A lysine on a helix of HxsD, a His-Xaa-Ser system protein from Vibrio, sat between two tyrosine rings and presented its positive charge to an antibody Fv. All structures and binding outcomes described here came from computation, not measurement.

Target: MDVNTSPLSFDAKIYSKDALLKASYDLAKYAVFSISMKGSDLLVSIELSSPSTNYHQLCNEFRTVVNDHELRLTIDQQTRAIKETIISAALSEAGVE

Starting Fv: VH: QVQLVQSGAEVKKPGSSVKVSCKASGGTFGNADVSWVRQAPGQGLEWMGWIIFFTGYTNYAQKFQGRVIITADESSNTAYMELNSLKSEDTAVYYCAKELDLGGGSGKRPINAILDIWGQGTMVTVSS VL: DIVLTQTPLSLPVSLGDQASISCRSSQSLLDNNGDSDLHWYLQKPGQSPKLLIYKASNRFSGVPDRFSGSGSGTDFTLKISRVEAEDLGVYFCSQDLAFLKVTFGAGTKLELK

Predicted structure:
């Protein structure tokens, strides 16, 4: 009996679809990841590429990679705002509104 | 036809670090991942790790975890492998290689570690 | 870890001979697509490895048809129907079924008697 069937669940108020997609891309050698929504949750179904892949180890890695991408998204948003401020200041110095 | 051109040979002292470059010439890496493989003199091939070129996601062989850093620079079409805390046992030729594109799979990225194009190799000698 | 065992480690031949090189895996290399994830490379003296055969039996582009691969699961064979001087070197098998750790066989040196 295969007990390796439950999808991973992510609170959509905390986790972004973009981070889930990026993690799915990074781990594509190990599995196909299918993202869906149920209520306020993002669900990730996992189809392993090899019978020798440890499902629980992959789930742990997926959560780790998702968290890493969420951090990068947060840093990117903060960096973009700073970059836009610097560009606006430079354009104001050159006389461009 | 793409070629992988690696940086030149290096002589290093134990405890130092080395960073080898691998540049795609006559083309790009495309969507292929890049692997690093080494070969000690008279020995076989040893896989060190791979990098997804444009996301930066890496996977390292356990033997090198904590000592190897693989990076990629999209703007220069170059991958790098840095090996820290060098020992005499790290004397080897270091190769970069790209994955074979089988013309299918997900969104044009190869889903394999079949290595079709290899760099010329970089000899790293660690001696005291 | 998936261990690949190549035999023989050294294979002396005369030009024109048939050569046969074995690679045995400690685990089945059959993936969920029904492919065997076992590949063959040739490294000529002083050169980088070159891909010969991928997924057990597929010849890579430009590889002469005197090279053939066979096997499935755990036992694999590379055959050269008529050895030429340019075929001399070290042959490696490799597996990528376990993407967390790609491994290579120890190599088989094809050399003149």
């Amino acid at each position: 009996m295969d007990v390796n069937t439950s999808p991973l669940s992510f609170d959509a108020k905390i986790y972004s679809k973009d981070a889930l997609l990026k993690a799915s891309y990074d781990l594509a050698k190990y599995a196909v990841f299918s993202i869906s929504m149920k209520g306020s949750d993002l669900l990730v179904s996992i189809e392993l590429s090899s019978p020798s892949t440890n499902y629980h180890q992959l789930c742990n890695e997926f959560r780790t990679v998702v968290n890493d991408h969420e951090l990068r998204l947060t840093i990117d948003q903060q960096t973009r705002a700073i970059k836009e401020t610097i560009i606006s200041a430079a354009l104001s110095e050159a006389g461009v509104e | 036809q793409v070629q992988l051109v690696q940086s030149g040979a290096e002589v290093k002292k134990p405890g130092s670090s080395v960073k080898v470059s691998c540049k795609a010439s006559g083309g790009t890496f495309g969507n292929a991942d890049v692997s690093w493989v080494r070969q000690a003199p008279g020995q076989g091939l040893e896989w060190m790790g791979w990098i997804i070129f444009f996301t930066g996601y890496t996977n390292y062989a356990q033997k090198f975890q904590g000592r190897v850093i693989i990076t990629a620079d999209e703007s220069s079409n170059t991958a790098y492998m840095e090996l820290n805390s060098l020992k005499s046992e790290d004397t080897a030729v270091y190769y970069c290689a790209k994955e074979l594109d089988l013309g299918g799979g997900s969104g044009k990225r190869p889903i394999n570690a079949i290595l079709d194009i290899w760099g010329q190799g970089t000899m790293v000698t660690v001696s005291s | 870890d998936i261990v690949l065992t190549q035999t023989p480690l050294s294979l002396p031949v005369s030009l024109g001979d048939q050569a046969s090189i074995s690679c045995r895996s400690s685990q089945s290399l059959l993936d969920n697509n029904g492919d065997s994830d076992l590949h063959w490379y040739l490294q000529k003296p002083g050169q980088s490895p070159k891909l010969l055969i991928y997924k057990a039996s597929n010849r890579f582009s430009g590889v002469p048809d005197r090279f053939s691969g066979s096997g499935s699961g755990t036992d694999f064979t590379l055959k050269i129907s008529r050895v030429e001087a340019e075929d001399l070197g070290v042959y490696f098998c490799s597996q990528d079924l376990a993407f967390l750790k790609v491994t290579f066989g120890a190599g088989t040196k094809l050399e003149l008697k």

Numbering runs sequentially along each chain. Initially, that lysine, target K29, formed salt bridges with heavy-chain D33 and E99. CDR-H2 lay against target Y25 and D26, while the light chain reached target Y30 and the loop around S50. Each step modified the incumbent, the best design so far.

## Step 1: Both third CDRs

Heavy-chain E99S/light-chain F99V was computed to be unfavorable. The glutamate had paired with target K29, and the phenylalanine had rested against K29 and Y30. The variant could not be placed reliably, so lost charge, lost ring packing or both may have been responsible.

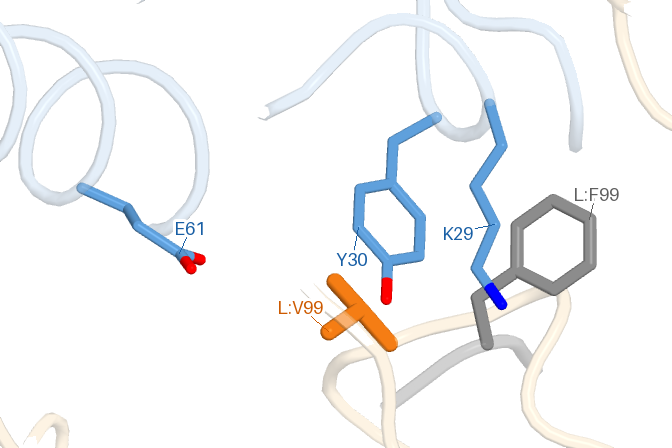
Light-chain F99V beside target K29, Y30 and E61, with the old side chain gray, the new one orange and target residues blue. Each close-up shows one of several predicted models, with close polar atoms joined by dashes; the description keeps to bonds found in a majority of the models.

## Step 2: Arginine and leucine

Predicted affinity decreased with light-chain N32R/F99L. In CDR-L1, N32 had hydrogen-bonded to the backbone of target L48 and S49. Arginine may have been too long there, and leucine lacked a flat face for target Y30, but no dependable pose emerged to check either idea.

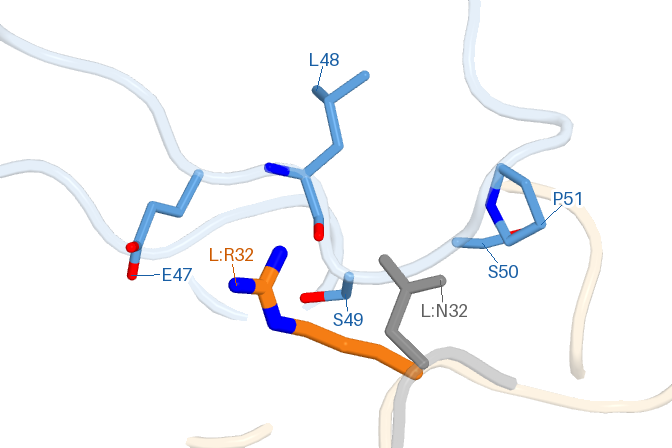
Light-chain N32R overlaid on the earlier pose, near target L48, S49 and S50.

## Step 3: Two conservative swaps

With light-chain N32Q/L100I, predicted binding was weaker. Glutamine lengthened the amide facing the target loop, while isoleucine moved the branch point of a CDR-L3 side chain that had touched target Y30. Shape may have mattered despite the similar chemistry, although the new contacts were uncertain.

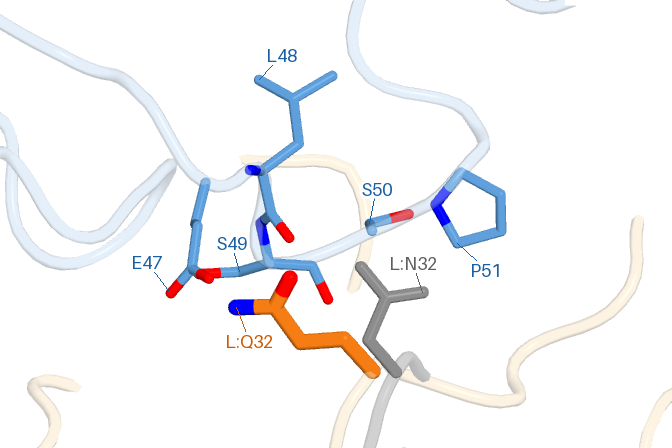
Light-chain N32Q superimposed on the earlier pose, beside target L48 to P51.

## Step 4: Heavy-chain charges

Heavy-chain F54D/R109F decreased predicted affinity. F54 in CDR-H2 had made no stable contact, whereas R109 in CDR-H3 had bonded to the backbone of target Y25 while sitting near the like-charged K29. Losing that bond, or adding an acid to CDR-H2, may have outweighed any relief from repulsion; the pose was unresolved.

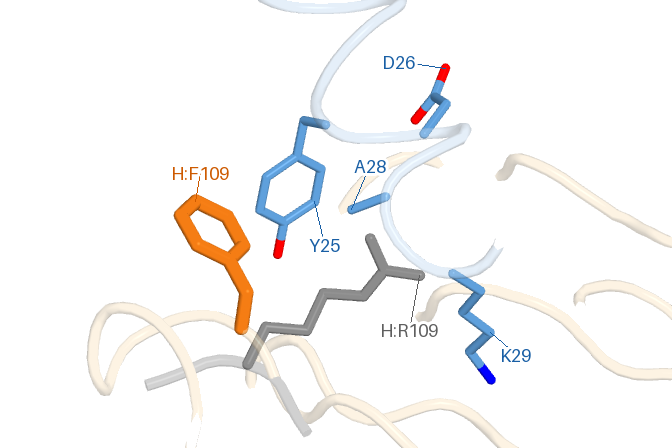
Heavy-chain R109F laid onto the earlier pose, near target Y25 and K29.

## Step 5: Tryptophan in CDR-L1

On its own, light-chain N32W was computed to be unfavorable. Asparagine had fitted against target S49 and S50, and the variant found no convincing placement. This single swap suggested that the loop could not readily accommodate a bulky ring.

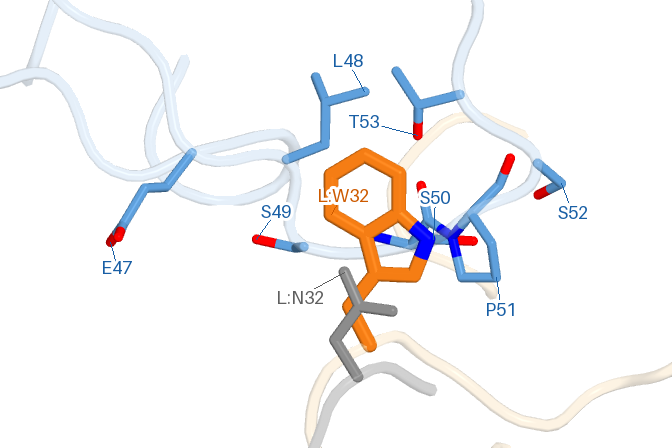
Light-chain N32W overlaid on the earlier pose, along target E47 to T53.

## Step 6: Methionine and tryptophan

Predicted binding was weaker for heavy-chain R109M/light-chain L100W. Methionine gave up arginine's hydrogen-bond donors near target Y25, and tryptophan added bulk where leucine had met Y30. Without a trustworthy pose, either remained a possible cause.

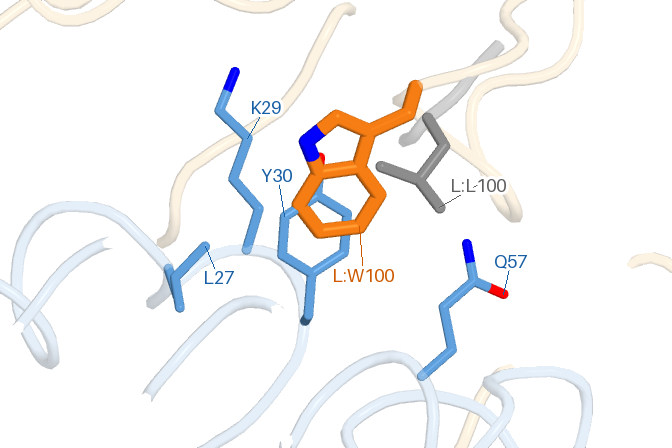
Light-chain L100W on the earlier pose, near target L27, Y30 and Q57.

## Step 7: Moving an acid

Heavy-chain D33Q/light-chain F99E also decreased predicted affinity. One swap neutralized a CDR-H1 partner of target K29, and the other put an acid where a ring had covered K29 and Y30. Burying that carboxylate could have been costly, though its placement was unclear.

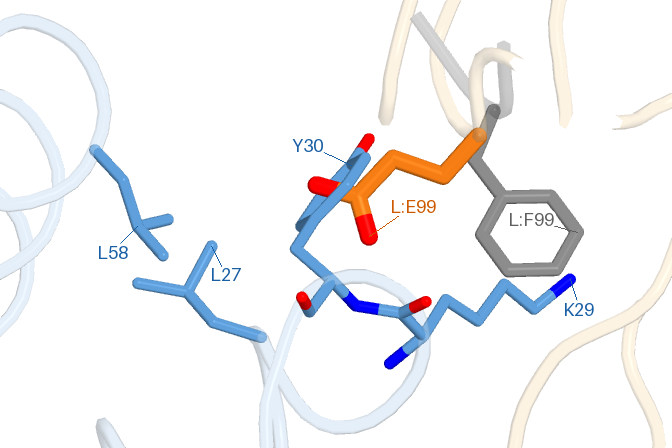
Light-chain F99E superimposed on the earlier pose, beside target K29, Y30 and L58.

## Step 8: Serine and lysine

Light-chain N32S/L100K left predicted binding about the same. Serine kept the backbone-to-backbone bond with target S49 but lost the contacts with L48 and S50. Lysine still lay against target Y30, adding a backbone hydrogen bond there and a salt bridge to E61. Gains and losses may have cancelled, and the starting design remained the incumbent.

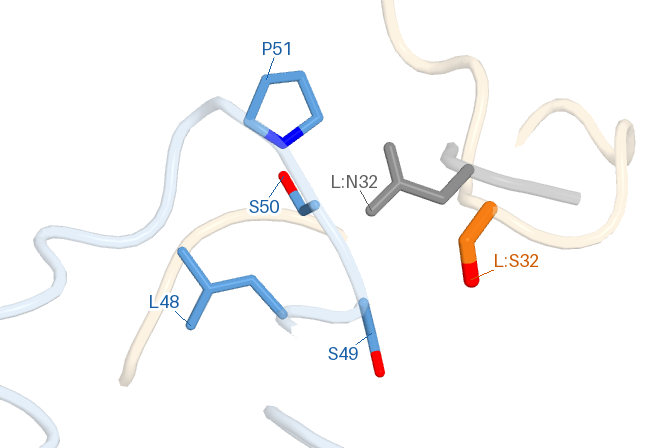
Light-chain N32S beside target L48, S49 and S50.

## Step 9: Histidine in CDR-L3

Predicted affinity increased with light-chain L97H. Leucine had merely leaned on target S50, whereas histidine hydrogen-bonded to S50 and S52, plausibly a better match for a serine-rich loop.

Elsewhere, target K29 exchanged its salt bridge with heavy-chain D33 for one with light-chain D96. Heavy-chain W50 lost its packing on target K29, and heavy-chain N59 its bond to Y30, while light-chain L100 reached target E61. This design became the incumbent.

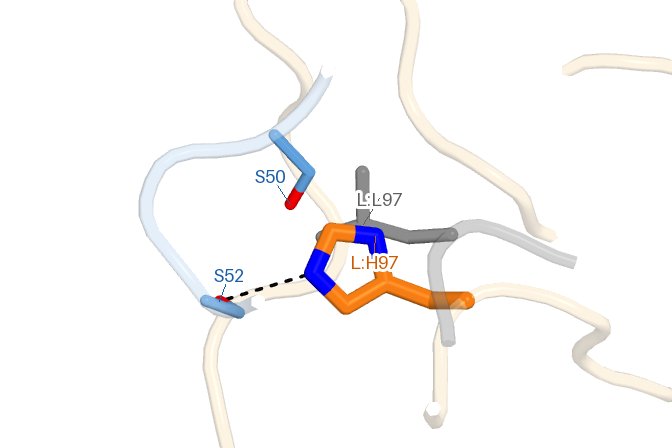
Light-chain L97H with target S50 and S52.

## Step 10: Acid to amide

Light-chain D96Q made predicted binding far weaker. This CDR-L3 aspartate had both touched target K29 and balanced its charge, and with glutamine the Fv had no well-defined placement. A longer, neutral side chain apparently could not stand in for that salt bridge.

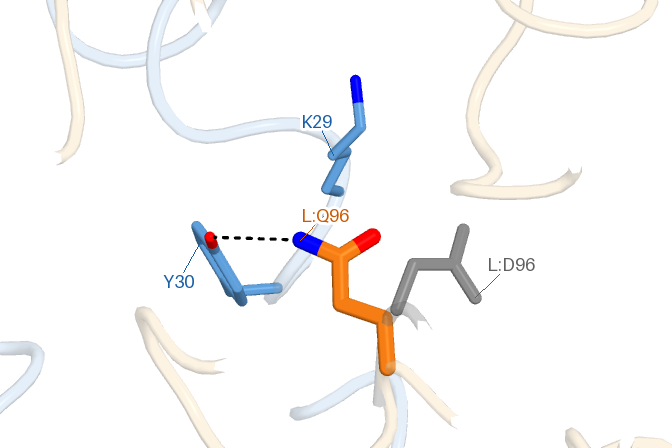
Light-chain D96Q near target K29 and Y30.

## Step 11: Glycine out, glycine in

Heavy-chain G56F/P110G was computed to be favorable and was carried forward. Neither original residue had contacted the target consistently. Afterwards, F56 in CDR-H2 only grazed target R72, and G110 in CDR-H3 brushed Y25, A28 and K29. Such faint contacts did not explain the gain, though altered loop flexibility may have contributed.

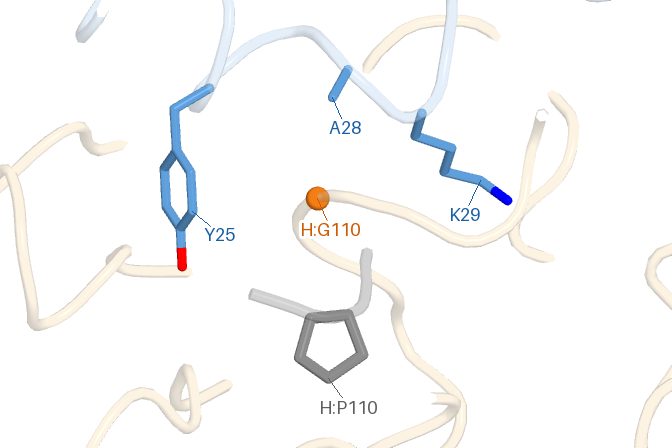
Heavy-chain P110G near target Y25, A28 and K29, with the old binder laid onto the new pose.

## Step 12: Glutamine and arginine

Predicted binding was stronger with heavy-chain D33Q/I111R, and both swaps joined the incumbent. Position 33 had no stable target contact before or after. In CDR-H3, isoleucine had scarcely reached target D26 and K29, but arginine lay along Y25 and K29 and hydrogen-bonded to Y25. Heavy-chain N31 also gained a backbone hydrogen bond to that tyrosine. Arginine's reach and polar tip offered a plausible explanation, although neither swap was tested alone.

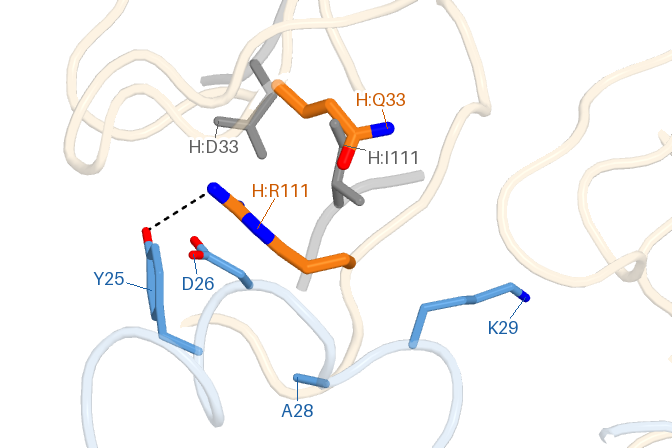
Heavy-chain D33Q/I111R with target Y25, D26, A28 and K29.

## Step 13: Tyrosine and leucine

Predicted affinity was essentially unchanged by heavy-chain N31Y/light-chain V102L, so the incumbent stayed. In CDR-H1, tyrosine preserved the packing and backbone hydrogen bond with target Y25. Light-chain position 102 made no lasting target contact with either side chain.

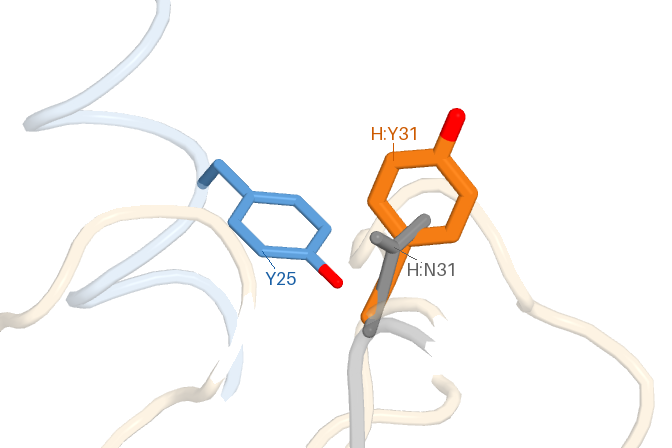
Heavy-chain N31Y beside target Y25.

## Step 14: The CDR-H2 hydroxyls

Heavy-chain T55N/Y57F was computed to be strongly unfavorable. Threonine had hydrogen-bonded to target D26 and tyrosine to E61, each amid close packing. The variant adopted a different pose, with F57 against target T64 and N55 skimming T64 and D68. The hydroxyl-to-carboxylate bonds probably helped to position the loop, though their separate contributions were unknown.

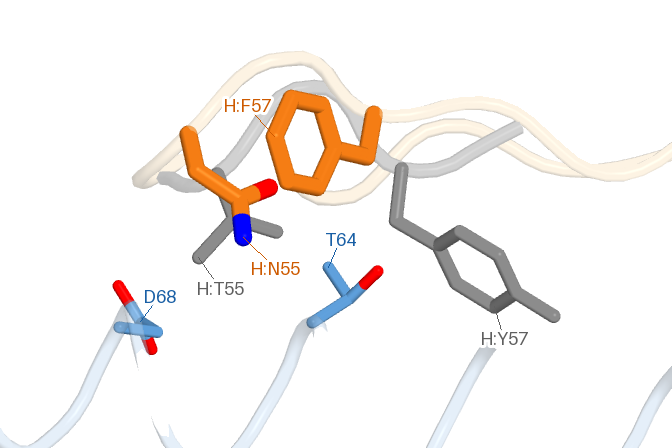
Heavy-chain T55N/Y57F near target T64 and D68, with the old binder overlaid on the new pose.

## Step 15: Two valines

Predicted affinity decreased sharply with heavy-chain T55V/light-chain N32V. Valine resembled threonine in shape but had no hydroxyl for target D26, and it lacked asparagine's amide for the backbone of L48 and S49. No reliable pose resulted, and either polar loss could have contributed.

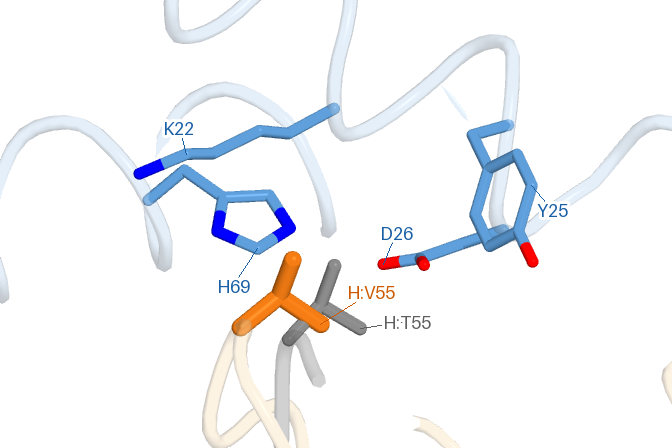
Heavy-chain T55V among target K22, Y25, D26 and H69.

## Step 16: Aromatic to aliphatic

For heavy-chain Y57L/light-chain F99V, predicted binding was weaker. Leucine still touched target D26 and V65 but lost L27 and the bond to E61. Valine retained target Y30 but no longer reached Q57, L58 or E61. New contacts elsewhere, with target H69 and S50, apparently did not make up for the reduced coverage.

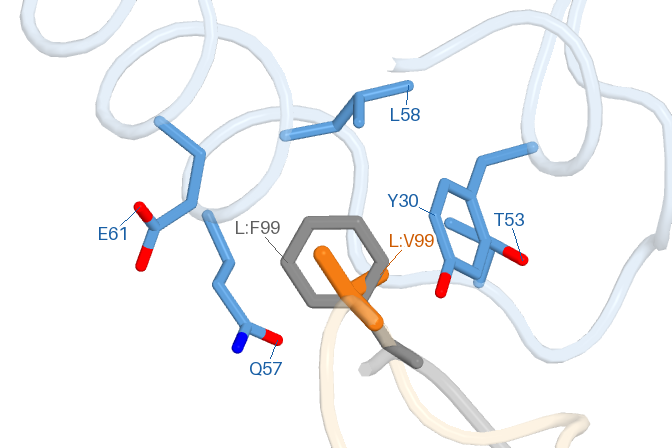
Light-chain F99V with target Y30, Q57, L58 and E61.

## Step 17: Tyrosine in CDR-H1

Heavy-chain N31Y alone made little difference to predicted binding and was not kept. Packing against target Y25 disappeared, but the backbone hydrogen bond persisted, which may explain why either side chain was tolerated.

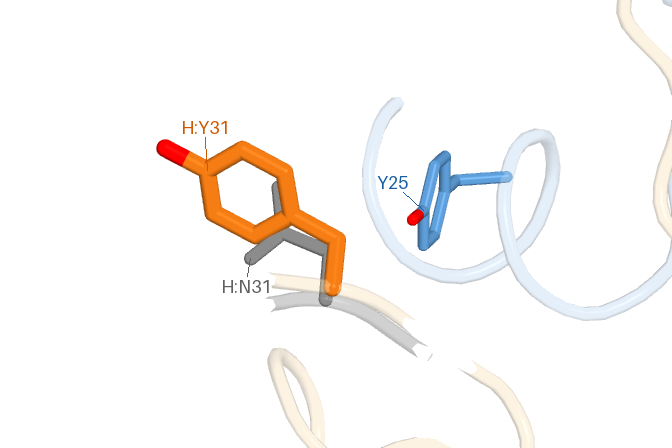
The single swap heavy-chain N31Y near target Y25.

## The resulting design

The best design came from step 12 and carried heavy-chain D33Q/G56F/P110G/I111R with light-chain L97H. Its predicted binding was far stronger than at the start, with moderate confidence in the modelled interface.

Final Fv: VH: QVQLVQSGAEVKKPGSSVKVSCKASGGTFGNAQVSWVRQAPGQGLEWMGWIIFFTFYTNYAQKFQGRVIITADESSNTAYMELNSLKSEDTAVYYCAKELDLGGGSGKRGRNAILDIWGQGTMVTVSS VL: DIVLTQTPLSLPVSLGDQASISCRSSQSLLDNNGDSDLHWYLQKPGQSPKLLIYKASNRFSGVPDRFSGSGSGTDFTLKISRVEAEDLGVYFCSQDHAFLKVTFGAGTKLELK

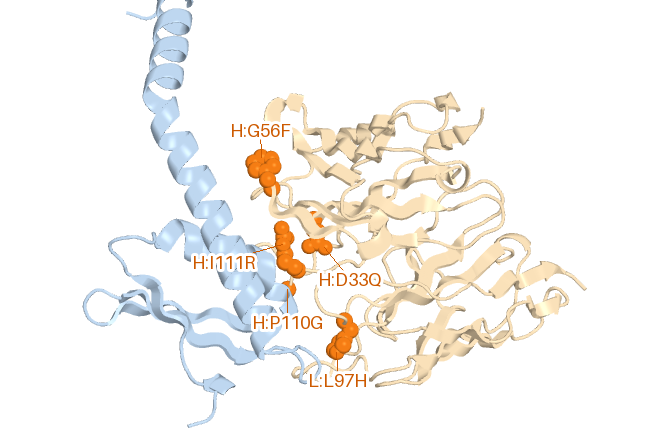
The final complex, with the target pale blue, the binder pale orange and side chains changed from the start as orange spheres.

## What the predictions favored

The predictions favored an acid at light-chain 96 facing target K29, joined in the final model by light-chain D37. Along the target's serine-rich loop, they preferred hydrogen-bonding side chains: histidine at light-chain 97 and a compact asparagine at light-chain 32, where serine was tolerated alongside L100K.

On the target helices, the favored arrangement offered hydroxyls from heavy-chain T55 and Y57 to D26 and E61, a long polar heavy-chain R111 to Y25, and an aromatic light-chain F99 to the patch around Y30 and L58. These preferences rested on paired swaps and were therefore less certain.

The clearest things to avoid were neutralizing light-chain D96 and putting a bulky ring at light-chain 32. Removing the CDR-H2 hydroxyls, or trimming both heavy-chain Y57 and light-chain F99, was also predicted to weaken binding.